Engineer: The target is an ECF-subfamily RNA polymerase sigma-70 factor from Paenibacillus, possibly one domain of it: MKGTAVPSEKNEMRDASKSLSFGEKTEILKRYEAFSYQIAHYLLQEERAAQSAAEGALLELYRSEEFFRLTAIQKGEYVRKVSMKHALLVRRQADTSRMRA

The starting binder is a nanobody: QVQLQESGGGLVQAGGSLRLSCAASGTDISYKIMGWYRQAPGKEREFVAAISSTGVTVYADSVKGRFTISRDNAKNTVYLQMNSLKPEDTAVYYCAVIRLRYSLLLAADYWGQGTQVTVSS

This is the structural model for those sequences.
């Protein structure tokens, strides 16, 4: 059972006008770093491409204020969606760099 | 033997614009995060902007809405469009190849030589 809610984030109301600090955002995103990479690697089967996709995904998540307001379960689903998107973007870039059949 | 060559710096009046370019050689930037840092005299080098291989951009709060990072992978080049410049933007600007470290810290693997930007009031 991965992604079970962490007690410290449960029950906390987030003020829509209050921004998280850099450190607070990075602490939250650390929980998903390996997950994002694993999704990208599953789709791309190549380390350099998977790393590139995960980096893009994590940067998108970092800048998303919506992501940080989600519950832990919703965050996991959001990370999966964004990681898949970036893996597909990387795949498309690789395809356009090669000669086509 | 990665080399990053910045250009486009200079002296400009407050409110003006400059466009910096960074031509890379010795590496294909297509899979890399590229970015810009700056260092004012007597200050630590600080992050300005980054762009991922997939086009995600991140900006320091101090430049958000005024600066735009972009890339042209076919030319192996990254750009920084700087609008509405202020005296506090005066610094040496460095192009960098960036990695996202374990703690989500953007860390430069390679630096350019820098280009001076001076904004007069």

How does it sit?

Analyst: Against the target's helices. Numbering each chain sequentially, CDR1 meets target Arg48, Ser52, Glu55 and Leu59. CDR2 reaches from target Ser52 to Arg63 and across to His86, Leu89 and Gln93, while CDR3 lies on target Thr26, Leu29, Glu55 and Leu58. All structures and binding changes here are computed, with no measurement to confirm them. Each variant is compared with the template, the best design so far.

Engineer: What does Ser53His/Leu100Met do?

Analyst: Binder Ser53 hydrogen-bonds to target Ser52 and Gln93, and Leu100 rests on target Glu55 and Leu58. Predicted affinity falls. Methionine adds target Leu59, but the pose shifts and the Gln93 bond disappears, along with contacts to target Arg48 and Leu29, which may outweigh that gain.

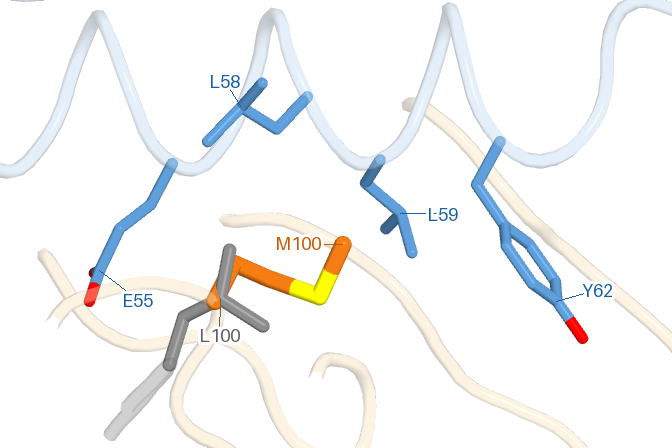
Leu100Met, old side chain gray and new orange, with target Glu55, Leu58, Leu59 and Tyr62 in blue. Here and below, any dashes link polar atoms that lie close in one sampled model; the text follows the consensus of the predictions, so the two can differ.

Engineer: And Ser52Tyr/Leu104Val?

Analyst: The binder's own Ser52 grazes target Gly56 and Leu59, while Leu104 sits against target Thr26, Leu29 and Leu58. The modelled interaction gets much weaker, and no reliable pose emerges. Tyrosine may be too bulky there.

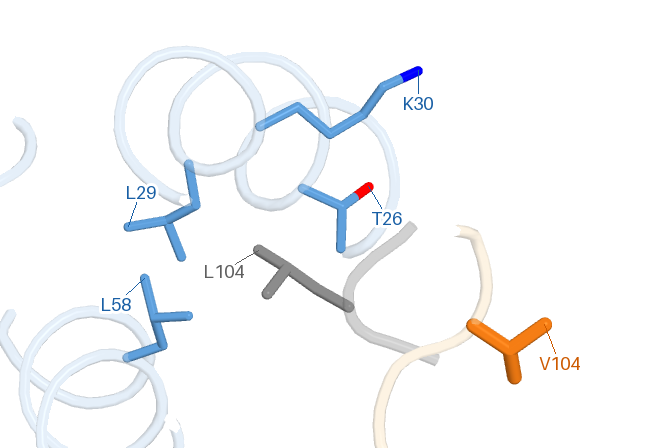
Leu104Val laid onto the earlier pose, beside target Thr26, Leu29, Lys30 and Leu58.

Engineer: What about Ser52Tyr/Leu104Ala?

Analyst: The same contacts are at stake, and this variant is also predicted to bind far worse. Its placement is uncertain. Both variants combine tyrosine with a smaller residue 104, so crowding and lost packing can't be separated.

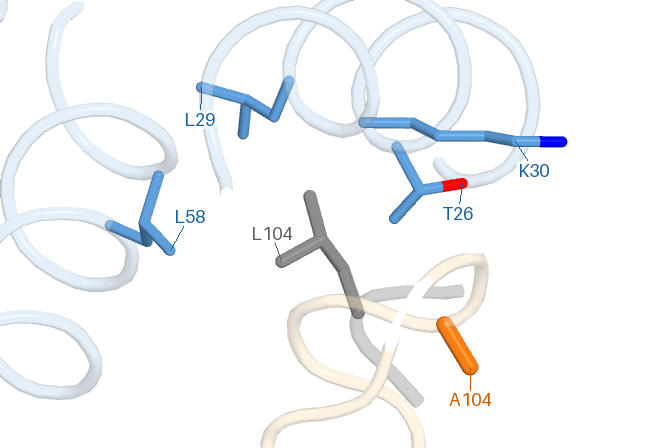
Leu104Ala near target Thr26, Leu29, Lys30 and Leu58.

Engineer: How does Ser53Pro/Val56Gly fare?

Analyst: Binder Ser53 bonds to target Ser52 and Gln93, and Val56 touches target Leu59, Glu60 and Arg63. The pair is predicted to destabilize the complex severely. No pose is dependable, but rigid proline and flexible glycine could both distort CDR2.

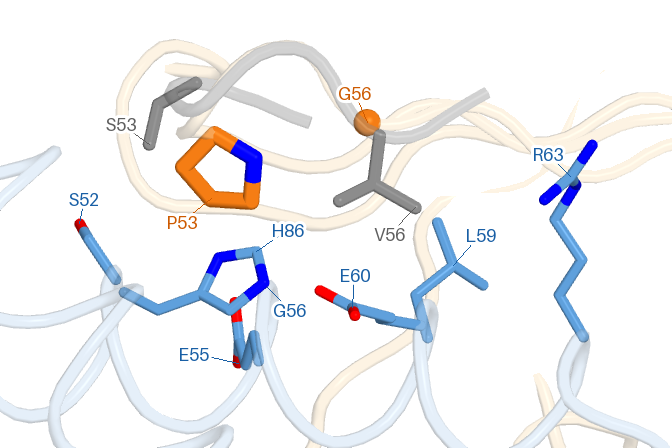
Ser53Pro/Val56Gly with target Ser52, Leu59, Glu60 and Arg63.

Engineer: And Leu100Phe?

Analyst: The leucine contacts target Glu55 and Leu58. The mutation is predicted to diminish binding. Phenylalanine reaches only those same residues, so on this template it seems to add bulk without new partners.

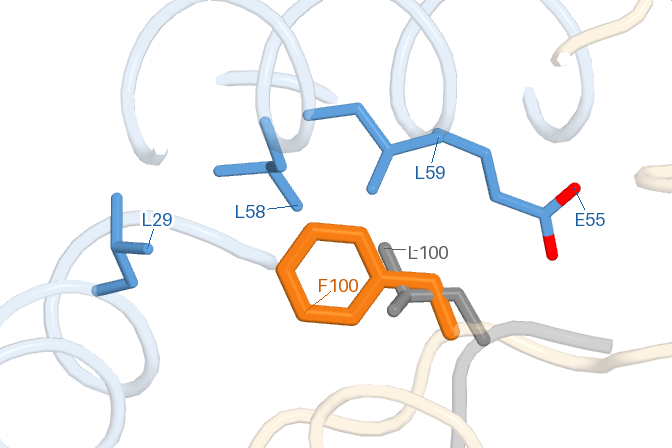
Leu100Phe among target Leu29, Glu55, Leu58 and Leu59.

Engineer: What happens with Ser53Gln/Arg99Lys?

Analyst: Binder Ser53 has its bonds to target Ser52 and Gln93, while Arg99 skims target Gln51 and Glu55. Predicted affinity falls sharply. Glutamine gains a hydrogen bond to Glu55, but binder Thr57 loses its backbone bond to target Arg63. That exchange hardly explains so large a drop.

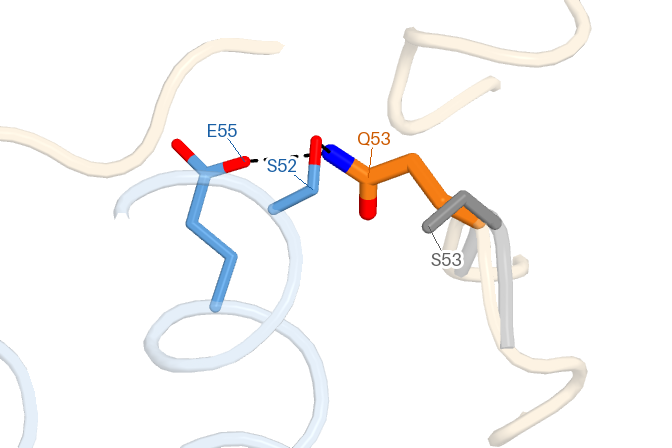
Ser53Gln beside target Ser52 and Glu55.

Engineer: And Tyr31Ser/Leu100Lys?

Analyst: Binder Tyr31 leans on target Arg48 and Ser52, and Leu100 on target Glu55 and Leu58. The variant is predicted to bind much worse, with no settled pose. Removing a ring while placing a charge beside Leu58 probably costs packing at both sites.

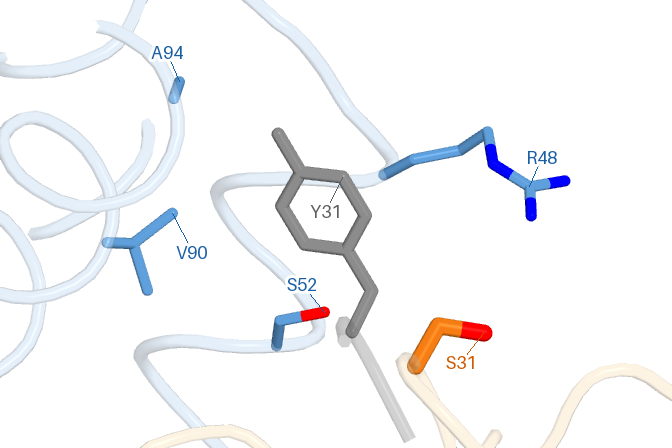
Tyr31Ser with target Arg48, Ser52, Val90 and Ala94.

Engineer: What of Val56Leu/Thr57Gln?

Analyst: The valine meets target Leu59, Glu60 and Arg63, and the threonine's backbone bonds to that arginine. The modelled interaction gets far weaker, leaving the geometry unresolved. Both original residues are beta-branched, which may help hold CDR2 in shape.

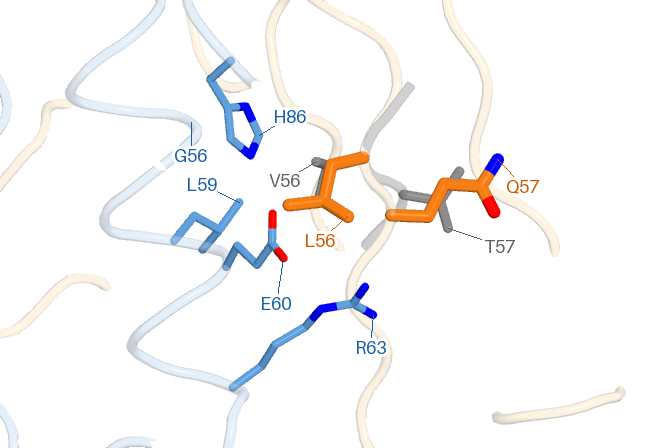
Val56Leu/Thr57Gln near target Leu59, Glu60 and Arg63.

Engineer: And Thr54Val/Arg99Lys?

Analyst: Binder Thr54 hydrogen-bonds to target His86 and touches Leu89, while the arginine brushes target Gln51 and Glu55. Predicted affinity falls steeply, without a trustworthy pose. Valine lacks the bonding hydroxyl, though Arg99Lys, shared with an earlier large loss, could also be responsible.

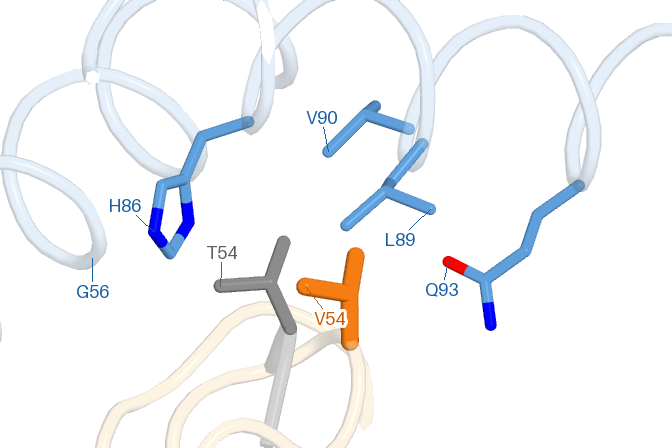
Thr54Val beside target His86, Leu89, Val90 and Gln93.

Engineer: How about Tyr31Trp/Arg99Leu?

Analyst: The tyrosine contacts target Arg48 and Ser52, and the arginine just reaches target Gln51 and Glu55. These mutations are predicted to diminish binding. Tryptophan trades target Ser52 for Ala49 and Ala94, and leucine finds no steady partner. Losing a positive charge near Glu55 may contribute.

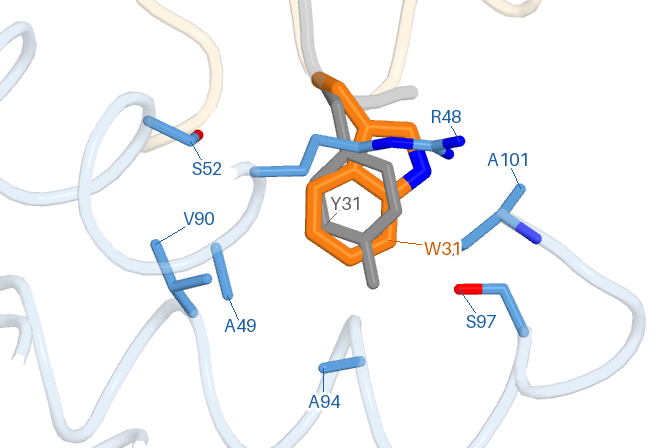
Tyr31Trp among target Arg48, Ala49, Ser52 and Ala94.

Engineer: And Val56Phe/Leu100Phe?

Analyst: The valine lies against target Leu59, Glu60 and Arg63, the leucine against target Glu55 and Leu58. This is predicted to destabilize the complex greatly, and the binder can't be placed with confidence. Leu100Phe alone costs less, suggesting that a ring fits poorly at 56.

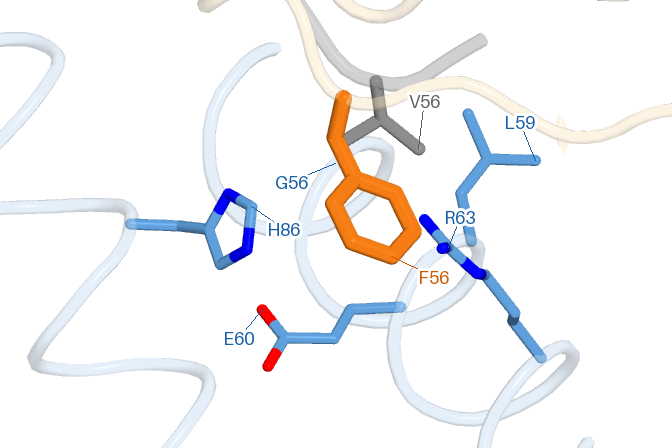
Val56Phe with target Gly56, Leu59, Glu60 and Arg63.

Engineer: What does Thr54Tyr/Leu104Phe do?

Analyst: The threonine engages target His86 and Leu89, and the leucine covers target Thr26, Leu29 and Leu58. Predicted affinity rises, and this becomes the template. Tyrosine keeps a His86 hydrogen bond while spreading over target Ser52, Ala53, Gly56 and Val90. Phenylalanine adds target Leu59 and Tyr62. Elsewhere, binder Phe47 gains target Phe22 and binder Tyr102 gains a backbone bond to target Glu33, although binder Ser53 loses its bond to target Gln93. Both rings plausibly fill unused space, but neither can take sole credit.

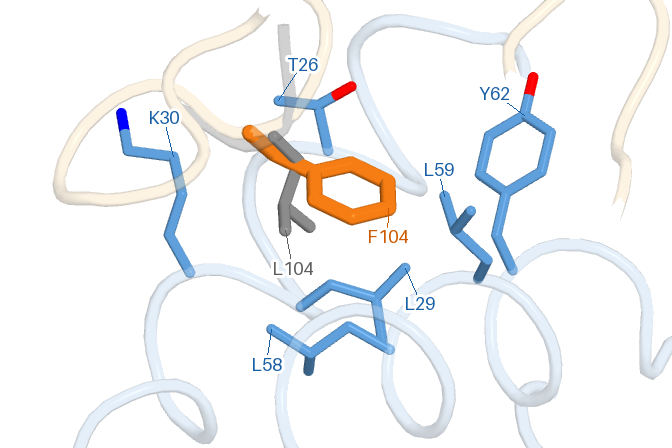
Leu104Phe against target Thr26, Leu29, Leu58, Leu59 and Tyr62.

Engineer: And Ile51Tyr/Leu100Val?

Analyst: Binder Ile51 scarcely reaches target Leu59, and Leu100 rests on target Glu55 and Leu58. The modelled interaction gets much weaker, with no credible pose. Tyrosine might disturb the base of CDR2, and valine might be too short.

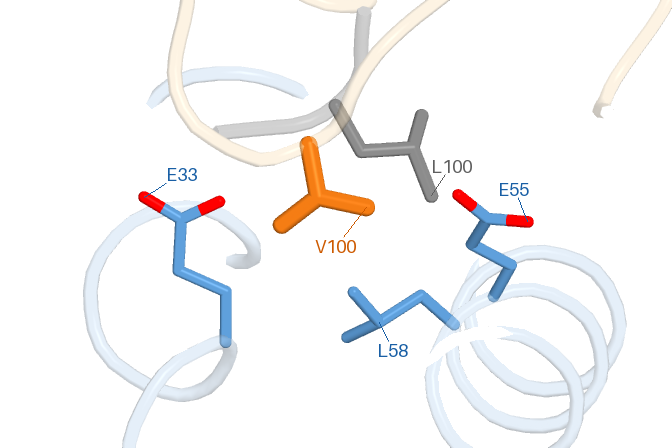
Leu100Val laid onto the earlier pose, with target Glu33, Glu55 and Leu58.

Engineer: What about Ile33Arg?

Analyst: The isoleucine touches target Glu55 and Leu59. This mutation alone is predicted to diminish binding drastically. The new arrangement is unclear, but despite the nearby glutamate, the site probably needs compact hydrophobic packing more than a long, charged side chain.

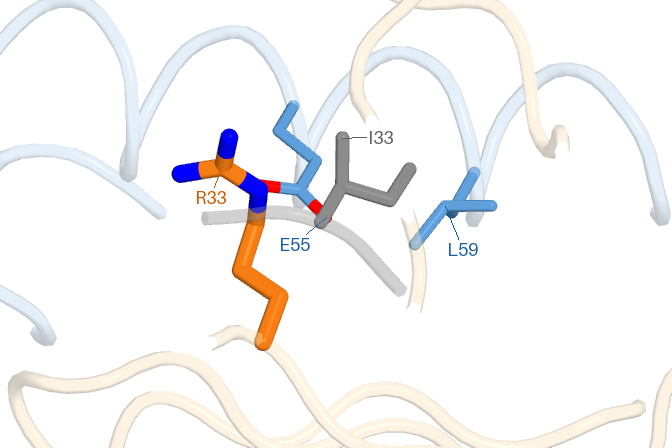
Ile33Arg beside target Glu55 and Leu59.

Engineer: And Leu106Arg?

Analyst: In the template, this leucine lies on target Phe22 and Thr26. The mutation is predicted to boost binding and is carried forward. Arginine forms a salt bridge with target Glu27 and hydrogen-bonds to target Thr26 and the Gly23 backbone. Those polar partners likely explain why a charge suits this spot.

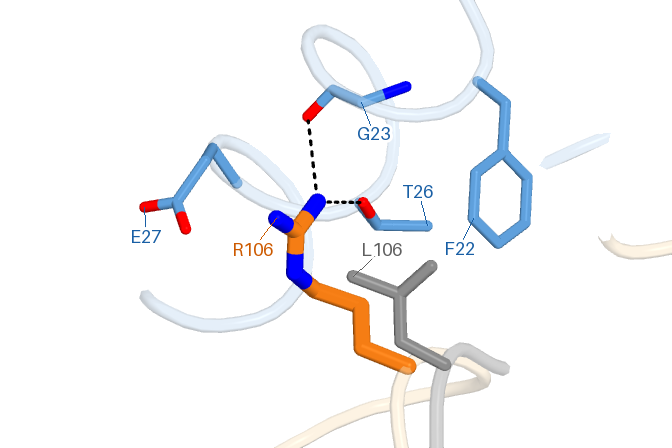
Leu106Arg with target Phe22, Gly23, Thr26 and Glu27.

Engineer: How does Tyr54Asn/Val58Pro fare?

Analyst: The tyrosine covers target Ser52, Gly56, His86 and Val90, and the valine meets target Leu59, Tyr62 and Arg63. The variant is predicted to bind far worse. Asparagine makes only glancing contact. Proline keeps valine's partners, but binder Thr57 loses its bond to Arg63, perhaps through backbone strain.

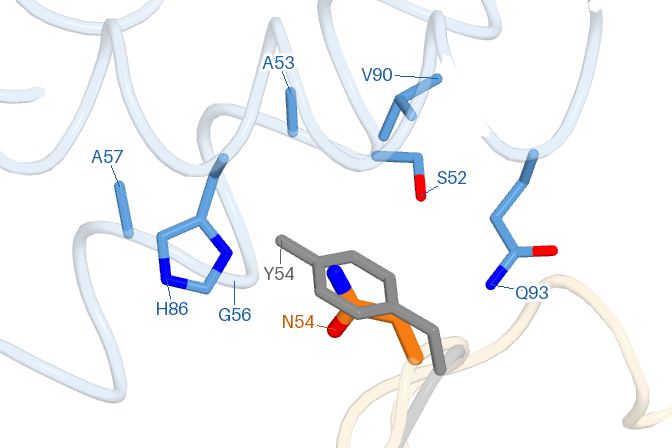
Tyr54Asn near target Ser52, Gly56, His86 and Val90.

Engineer: And Tyr54Asn alone?

Analyst: Besides that packing, the tyrosine hydrogen-bonds to target His86. Predicted affinity falls, though less steeply. Asparagine still bonds to His86, so the ring's packing appears to matter, and the proline probably adds its own penalty in the pair.

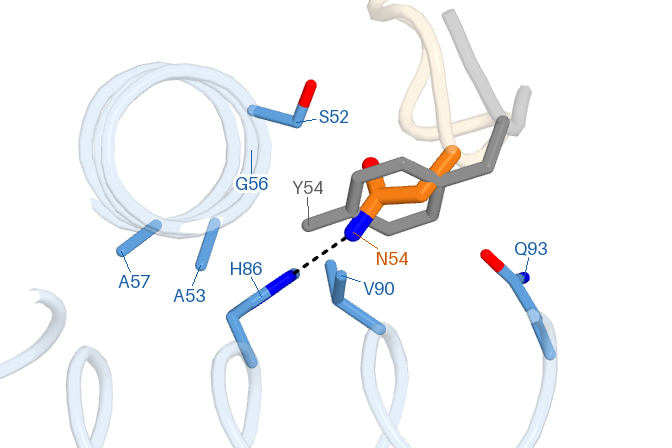
Tyr54Asn with target Ala53, Gly56, His86 and Val90.

Engineer: What happens with Ile33Leu/Leu100Phe?

Analyst: The isoleucine contacts target Glu55 and Leu59, and binder Leu100 now touches target Glu33, Glu55 and Leu58. The pair is predicted to stabilize the complex and joins the template. Binder Leu33 keeps the same partners, while Phe100 adds target Gln51 and Ala54. Since Leu100Phe alone lowers predicted affinity on the starting design, its fit may depend on Leu33, the intervening mutations, or both.

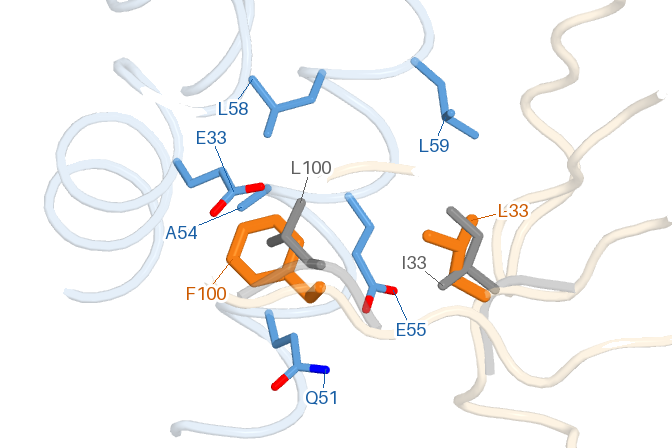
Ile33Leu/Leu100Phe among target Glu33, Gln51, Ala54, Glu55, Leu58 and Leu59.

Engineer: And Ser53Lys/Thr57Phe?

Analyst: The serine now only grazes target Ser52, and the threonine's backbone bonds to target Arg63. The modelled interaction gets far weaker. Both contacts survive, but binder Leu33 loses target Glu55, and binder Tyr54 loses packing against target Gly56 and His86. The larger side chains may nudge their neighbours out of place.

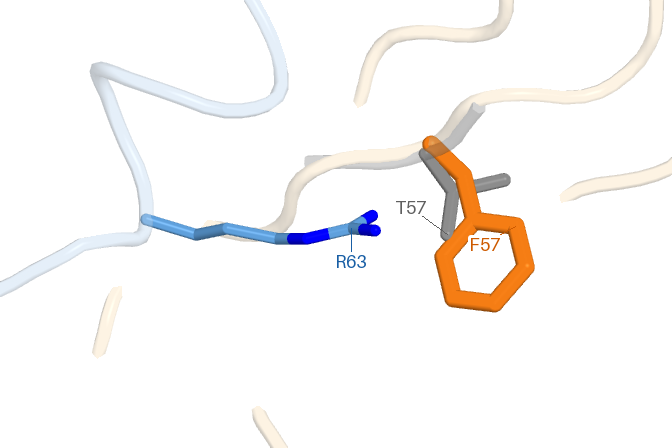
Thr57Phe beside target Arg63.

Engineer: Which design comes out best?

Analyst: The one carrying Ile33Leu/Thr54Tyr/Leu100Phe/Leu104Phe/Leu106Arg. It is predicted to bind far better than the start, with a confidently modelled interface: QVQLQESGGGLVQAGGSLRLSCAASGTDISYKLMGWYRQAPGKEREFVAAISSYGVTVYADSVKGRFTISRDNAKNTVYLQMNSLKPEDTAVYYCAVIRFRYSFLRAADYWGQGTQVTVSS

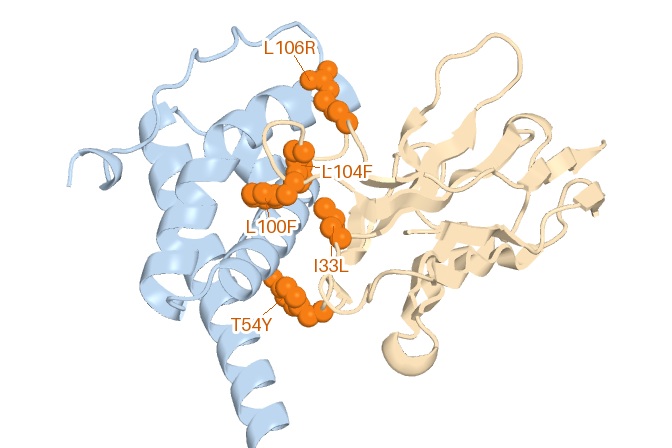
The final complex, target pale blue and binder pale orange, with mutated side chains as orange spheres.

Engineer: So what does this target want from a binder?

Analyst: The predictions favor broad aromatic packing supported by a few polar bonds. Binder Tyr54 covers target Ala53, Gly56 and Val90 while bonding to His86, and binder Phe104 spans target Leu29, Leu58, Leu59 and Tyr62. Phenylalanine at 100 is favored only alongside the other retained mutations. Position 33 suits an aliphatic residue against target Leu59, and 106 suits an arginine facing target Glu27. Binder Val56, Thr57 and Val58 are best kept, preserving their packing and the backbone bond to target Arg63.

The predictions disfavor arginine at 33 and asparagine in place of tyrosine at 54. Less certainly, because the mutations come paired, they also argue against shrinking 100 or 104, replacing binder Tyr31 or Arg99, and putting proline, glycine or extra bulk in CDR2 around position 54.